# Side-chain variants of a minibinder against ferredoxin-thioredoxin reductase

The target was the catalytic chain of ferredoxin-thioredoxin reductase from *Synechocystis* sp.

Target sequence: MTSSDTQNNKTLAAMKNFAEQYAKRTDTYFCSDLSVTAVVIEGLARHKEELGSPLCPCRHYEDKEAEVKNTFWNCPCVPMRERKECHCMLFLTPDNDFAGDAQDIPMETLEEVKASMA

Starting binder: SKARLKRQARRFMENAYPAIKSGNPYALYFLRKFVKMASKAQLEVVLATLREFKKKHPEEYEKWKIDEIYKLAELLQ

The predicted pose of the binder on its target:
């Protein structure tokens, strides 16, 4: 329980709220397994803390600073904004086999996944 | 359909492959979850991809303990 953990939880909550609002706005849904949703949101929060922008957490980058400036993979990324294609399975169209029925995720679920990623 | 499910799995593995090779812990965690959600048709794609990965990148396969994910996929197949 440290100052760093408190700040990470604020960023985590902000990314949760962003994801929930964006899903609702775009008529997309979180994964049927919310632990998938949680790991992506936690990764976005970590990149937001480390880089200042929510760069997609599941991709390999040769130069993350350059990618942040490029903006292409800053969530919501260009494939998602243009085609509703989320390669992290965060925002899923209803016809996607992995789409659940939720557009909200409990903060407790995010905290549990964050702890497991430590 | 089986073909659509396999295409979805191929797309997932293609996007994830460079991050898995580099040992990105989010990509590895995501792959484990994908394996747990995958249909049997999708697990065929994952297993084939990981066998090829082992042939091409045996050091990374060992380093990131990808055999554990392979065995999970085999169990669920």
């Amino acid at each position: 329980m440290t100052s760093s953990d408190t700040q990470n939880n604020k960023t985590l909550a902000a990314m949760k709220n962003f994801a929930e609002q964006y899903a609702k706005r775009t008529d997309t849904y979180f994964c049927s397994d919310l632990s998938v949703t949680a790991v992506v949101i936690e990764g976005l929060a970590r990149h937001k803390e480390e880089l200042g922008s929510p760069l997609c957490p599941c991709r390999h980058y040769e130069d993350k600073e350059a990618e942040v400036k490029n903006t292409f993979w800053n969530c919501p990324c260009v494939p998602m904004r243009e085609r509703k294609e989320c390669h992290c399975m965060l925002f899923l169209t209803p016809d996607n086999d992995f789409a659940g029925d939720a557009q909200d995720i409990p903060m407790e679920t995010l905290e549990e996944v964050k702890a497991s990623m430590a | 359909s089986k073909a659509r499910l396999k295409r979805q799995a191929r797309r997932f593995m293609e996007n994830a492959y460079p991050a898995i090779k580099s040992g990105n812990p989010y990509a590895l965690y995501f792959l484990r979850k994908f394996v747990k959600m995958a249909s049997k048709a999708q697990l065929e794609v994952v297993l084939a991809t990981l066998r090829e990965f082992k042939k091409k990148h045996p050091e990374e396969y060992e380093k990131w303990k990808i055999d554990e994910i392979y065995k999970l996929a085999e169990l669920l197949q």

Nothing was measured in the laboratory: all structures were predicted, and each outcome was judged from the computed interface.

## Trial 1: A19→Y, N24→I, M37→L

In the starting binder, the first baseline, A19 lay against target R59 and H60, loop residue N24 hydrogen-bonded to the backbone of target P57 and R59, and M37 contacted target C31, D33, V36 and F98. Mutating all three was predicted to be severely damaging. No reliable pose emerged, perhaps because tyrosine crowded the target loop and isoleucine cannot form side-chain hydrogen bonds.

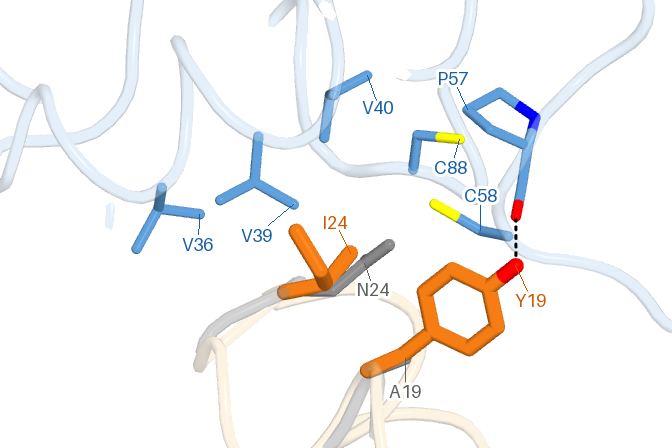
N24→I and A19→Y, with the old binder laid onto the new pose (old side chains gray, new orange) and target V36, V39, V40, P57, C58 and C88 in blue. Each close-up shows one of several predicted models, with close polar atoms joined by dashes; the text counts only contacts that most of the models share.

## Trial 2: P18→S, A19→N, A27→M, F30→N

Binder P18 and A27 grazed target H60 and C58, respectively; A19 met target R59 and H60, and F30 covered target V36, C88 and M89. The four mutations were predicted to be tolerated but were not kept. N19 and N30 hydrogen-bonded to the target backbone at H60 and C88, and M27 packed against target C58, possibly offsetting the lost aromatic ring.

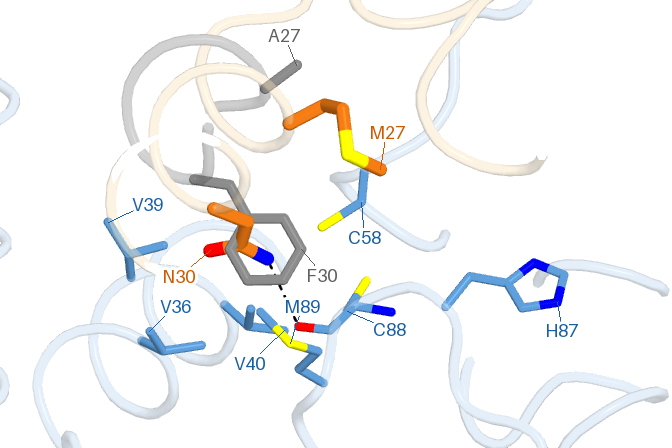
F30→N and A27→M near target V36, C58, C88 and M89.

## Trial 3: R4→N, N15→L, A19→N

Along the binder's first helix, R4 formed a salt bridge with target D97, N15 touched target H87, and A19 met target R59 and H60. The variant ranked far worse and could not be placed confidently. Since N19 had been tolerated in another combination, losing the charge of R4 or the amide of N15 seemed the likelier cause.

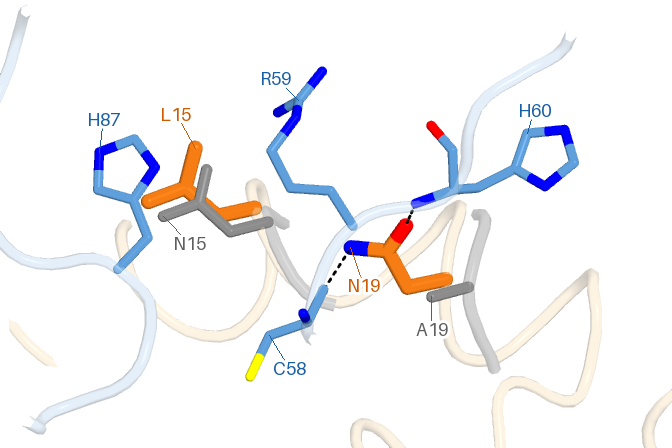
A19→N and N15→L with target C58, R59, H60 and H87.

## Trial 4: R11→Q, N24→E, K33→L

Binder R11 paired with target E85, N24 bonded to the target backbone, and K33 hydrogen-bonded to target S35 while touching V36. The modelled interface deteriorated sharply. Q11 lost the salt bridge, E24 bonded to target H60 instead, and L33 only packed against target S35, V36 and V39. The added packing apparently could not replace the original polar contacts.

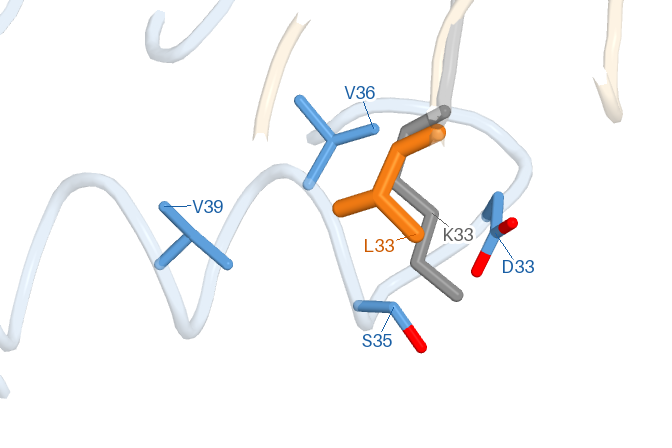
K33→L beside target D33, S35, V36 and V39.

## Trial 5: N15→Q, K33→L, M37→Y

Binder N15 rested on target H87, K33 on target S35 and V36, and M37 on the patch around target F98. With these replaced, the design was predicted to bind far worse. It had no dependable pose to explain why, although it shared with trial 4 the removal of lysine's hydrogen-bonding amine.

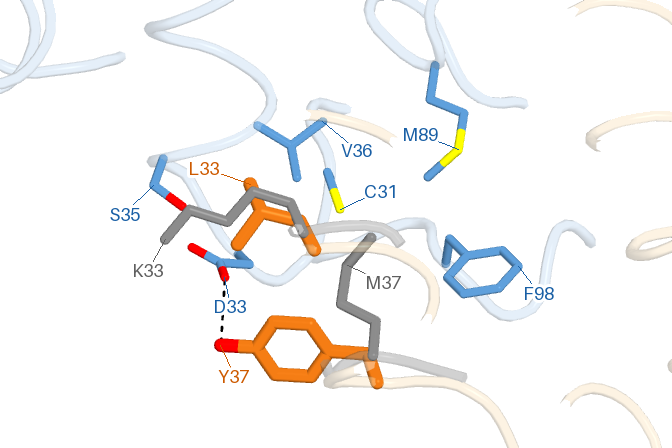
M37→Y and K33→L near target C31, D33, S35, V36 and F98.

## Trial 6: L5→Q, R11→E, Y26→D, M37→I

Binder L5, R11 and M37 contacted target D97, E85 and the F98 patch, respectively. Y26, on the second helix, spanned target V39, G43, P57 and M117 and hydrogen-bonded to E42 and R46. This set ranked far worse, leaving the pose uncertain. Removing the ring while introducing acids near target E42 and E85 plausibly combined lost packing with repulsion.

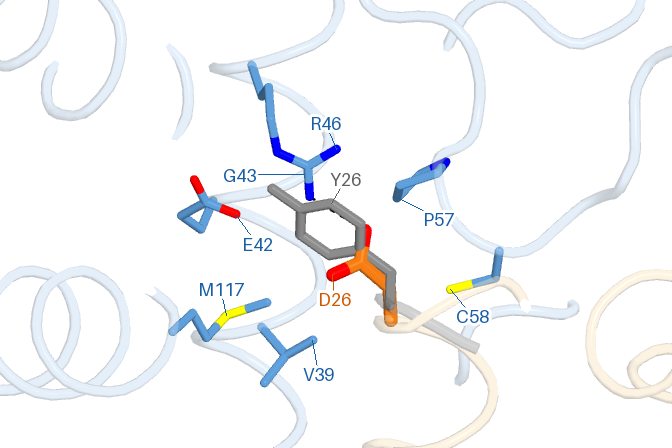
Y26→D among target V39, E42, R46, P57 and M117.

## Trial 7: A16→H, S22→A, P25→K, Y29→A

Binder A16 had no consistent partner, S22 hydrogen-bonded to target H60, P25 grazed target M117, and Y29 lay on target V39 and M117. The modelled interface improved greatly, and this variant became the baseline. H16 hydrogen-bonded to the backbone of target C58 and H87, and K25 to that of target M117, despite the like charge of target R46 nearby. A22 and A29 retained their predecessors' packing partners. The new backbone bonds may have driven the gain, but no mutation was tested alone.

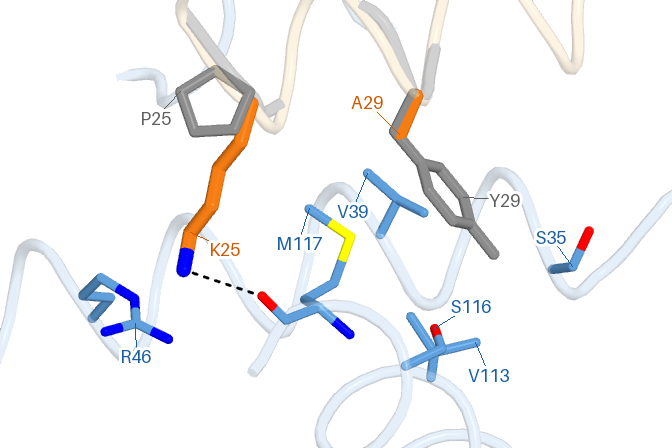
Y29→A and P25→K near target V39, R46 and M117.

## Trial 8: P18→T, Y26→H, M37→F

Binder P18 skimmed target H60, Y26 bonded to target E42 and R46, and M37 occupied the target's F98 patch. The combination was predicted to be highly damaging. T18 packed against target H60 and F37 added target M89, but H26 lost target R46, and the bonds from H16 to target C58 and K25 to target M117 disappeared. Altered ring sizes may have shifted the binder.

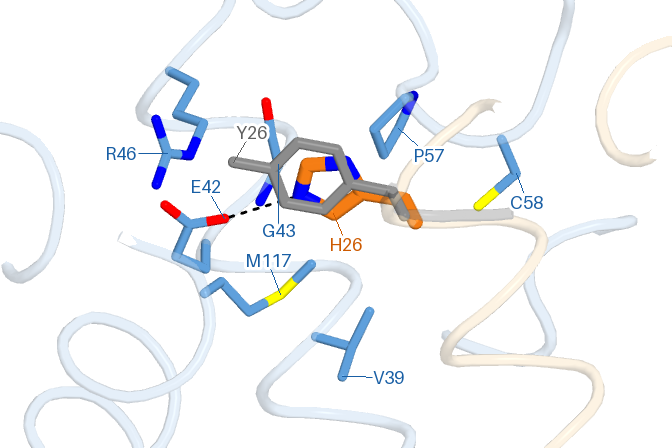
Y26→H beside target V39, E42, G43, R46 and P57.

## Trial 9: L5→Q, P18→E

Binder L5 and P18 made only glancing contact with target D97 and H60, respectively. The variant ranked about level with the baseline, which was retained. Q5 and E18 remained equally peripheral, suggesting that these positions were exposed enough to accept polar side chains.

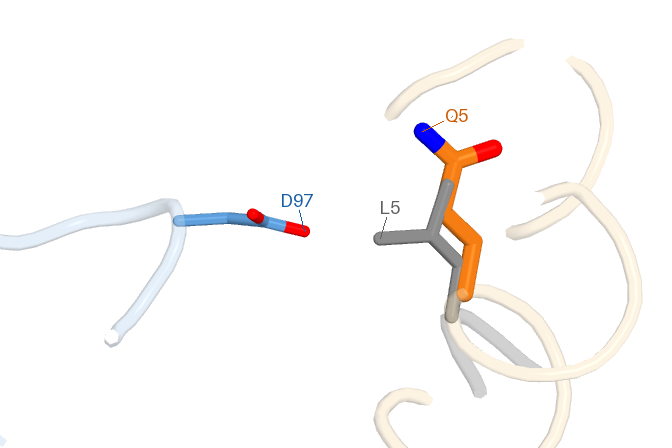
L5→Q beside target D97.

## Trial 10: H16→V, A19→Y, N24→Y, F34→W

Binder H16 and N24 bonded to the target backbone, A19 adjoined target R59 and H60, and F34 touched target F98. Predicted binding was far worse, with no trustworthy pose. Removing two hydrogen-bonding groups while enlarging three side chains probably spoiled a close fit.

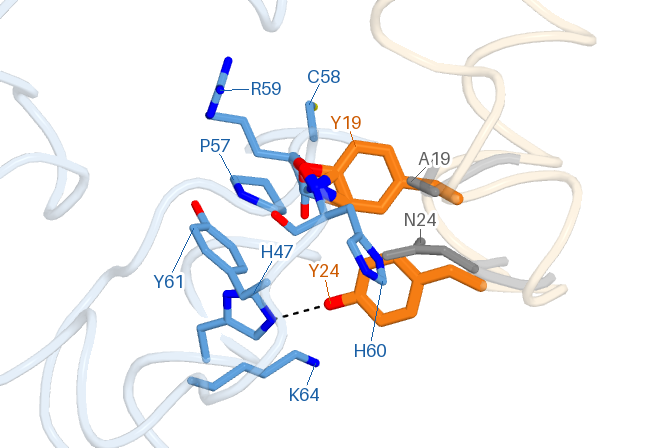
A19→Y and N24→Y near target P57, C58, R59 and H60.

## Trial 11: Q8→E, A22→T

Binder Q8 leaned on target F98, and A22 on target H60. The pair of mutations was predicted to be tolerated, and the baseline stood. Both contacts persisted, although E8 sat near the like-charged target D97 and binder R11 lost its bridge to target E85. That bridge therefore appeared dispensable.

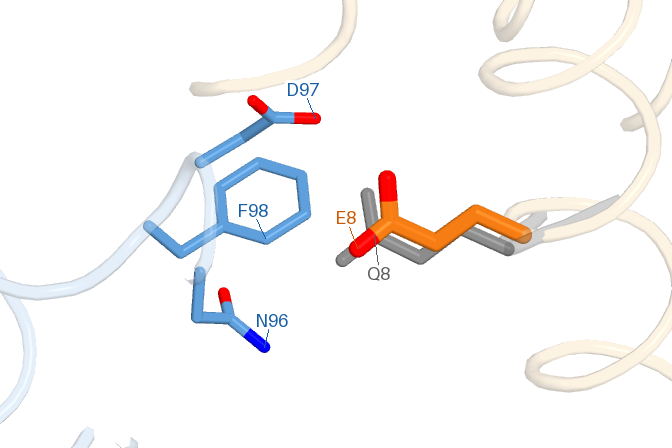
Q8→E with target N96, D97 and F98.

## Trial 12: F12→V, A19→Y, F34→Y

Binder F12 and F34 packed against target M89 and F98, respectively, and A19 against target R59 and H60. The modelled interface deteriorated severely, and no confident placement remained. This was the third such result with Y19, implying little room there, although the lost ring of F12 could also have contributed.

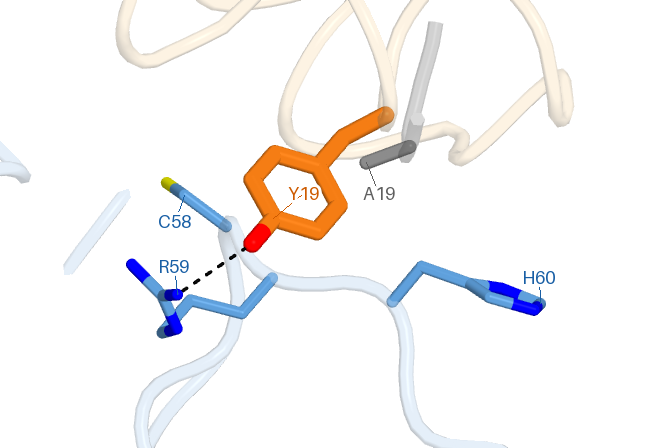
A19→Y beside target C58, R59 and H60.

## Trial 13: K2→S, P18→D, A29→K, M37→I

Binder K2 and P18 had little or no target contact, whereas A29 met target V39 and M117, and M37 the target's F98 patch. The variant ranked worse. K29 gained a hydrogen bond to target S116, but I37 lost target C31 and V36, and Y26 lost target V39. The contacts did not reveal which mutation was responsible.

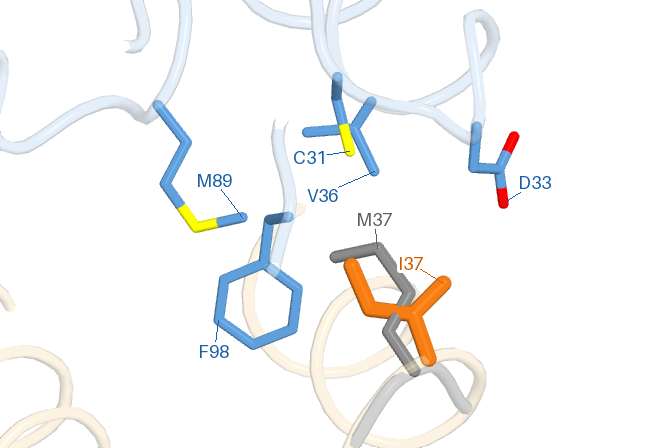
M37→I near target C31, D33, V36 and F98.

## Trial 14: H16→A, N24→I, Y26→S

Binder H16 and N24 held the target backbone at C58, H87 and P57, while Y26 covered the target helix around G43. Replacing them was predicted to be strongly damaging. A16 lost steady contact, I24 merely brushed target P57, and S26 made only a backbone hydrogen bond there. Several anchors had probably been removed at once.

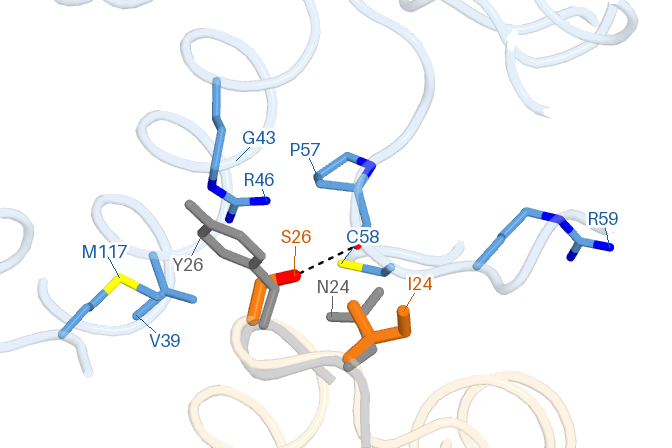
Y26→S and N24→I with target V39, G43, R46 and P57.

## Trial 15: F34→Y, M37→I

Binder F34 touched target F98, which M37 also contacted along with target C31, D33 and V36. The double mutant was predicted to bind better and became the baseline. Y34 reached both target M89 and F98, while I37 kept only target D33 and F98. Broader aromatic packing might have compensated for the shorter isoleucine, but the contacts did not clearly explain the gain.

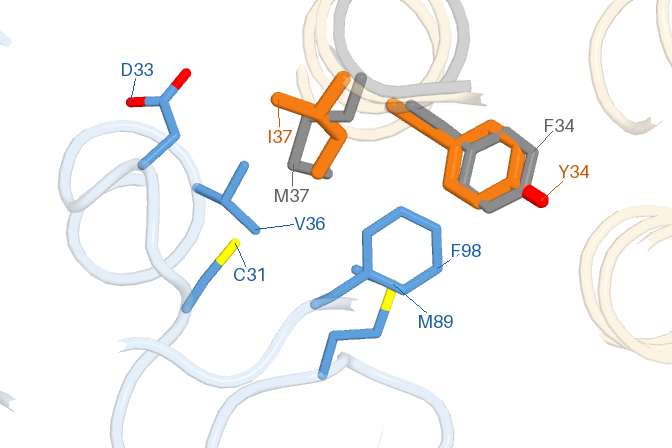
M37→I and F34→Y near target D33, M89 and F98.

## Trial 16: P18→E, A19→G, Y34→F

Binder P18 grazed target H60, A19 rested on target R59 and H60, and Y34 on target M89 and F98. The variant ranked far worse. F34 kept both partners and E18 packed against target H60, but G19 scarcely reached the target. Glycine was the likeliest cause, since it removes a packing methyl group and tends to destabilize helices.

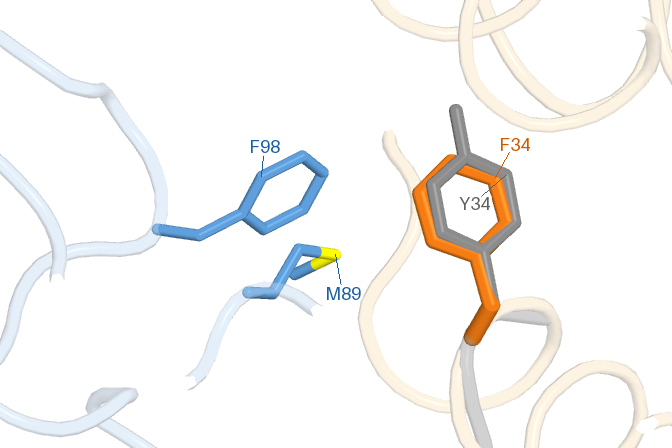
Y34→F beside target M89 and F98.

## Trial 17: F30→L, Y34→F, I37→M

Binder F30 contacted target V36, C58, C88 and M89, Y34 met target M89 and F98, and I37 target D33 and F98. The mutations were predicted to be advantageous and were kept. L30 settled against target V40, C58 and C88, F34 preserved its packing, and M37 regained target C31 and V36. The result differed from the trial 7 design only by F30→L, suggesting that leucine fitted this hydrophobic site better than a rigid ring.

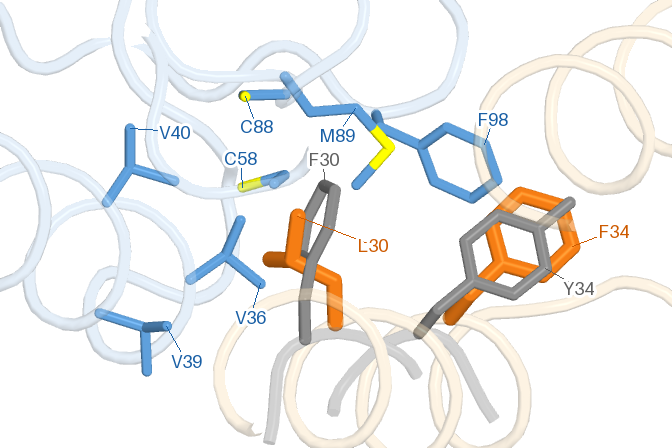
F30→L and Y34→F near target V40, C58, C88, M89 and F98.

## The resulting design and what the predictions favor

The trial 17 design was best overall and ranked far better than the start, carrying A16→H, S22→A, P25→K, Y29→A and F30→L.

Final binder: SKARLKRQARRFMENHYPAIKAGNKYALALLRKFVKMASKAQLEVVLATLREFKKKHPEEYEKWKIDEIYKLAELLQ

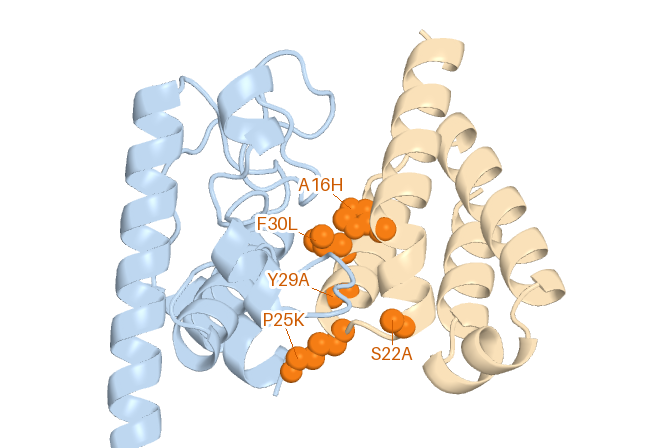
The final complex, with the target pale blue, the binder pale orange and side chains differing from the start as orange spheres.

The predictions favor a binder that combines hydrogen bonds to the target's loop backbone with hydrophobic packing from its second helix. Binder H16 and N24 supply those bonds at target C58, H87 and P57, and K25 adds one at target M117. Position 26 favors tyrosine, whose ring covers the target helix while its hydroxyl can engage target E42 and R46. Binder L30 suits the site around target C58 and C88, phenylalanine or tyrosine at 34 suits target M89 and F98, and methionine at 37, or isoleucine alongside Y34, covers the adjoining patch. Binder R4, F12, N15 and K33 were present in every baseline, alanine suffices at 22 and 29, and positions 5, 8 and 18 accept polar replacements.

Because the mutations came in groups, most of these preferences are inferences. With that caveat, the predictions disfavor tyrosine or glycine at binder position 19, smaller side chains at 26, leucine at 33, aromatic rings at 37, and loss of the backbone hydrogen bonds made by H16 and N24.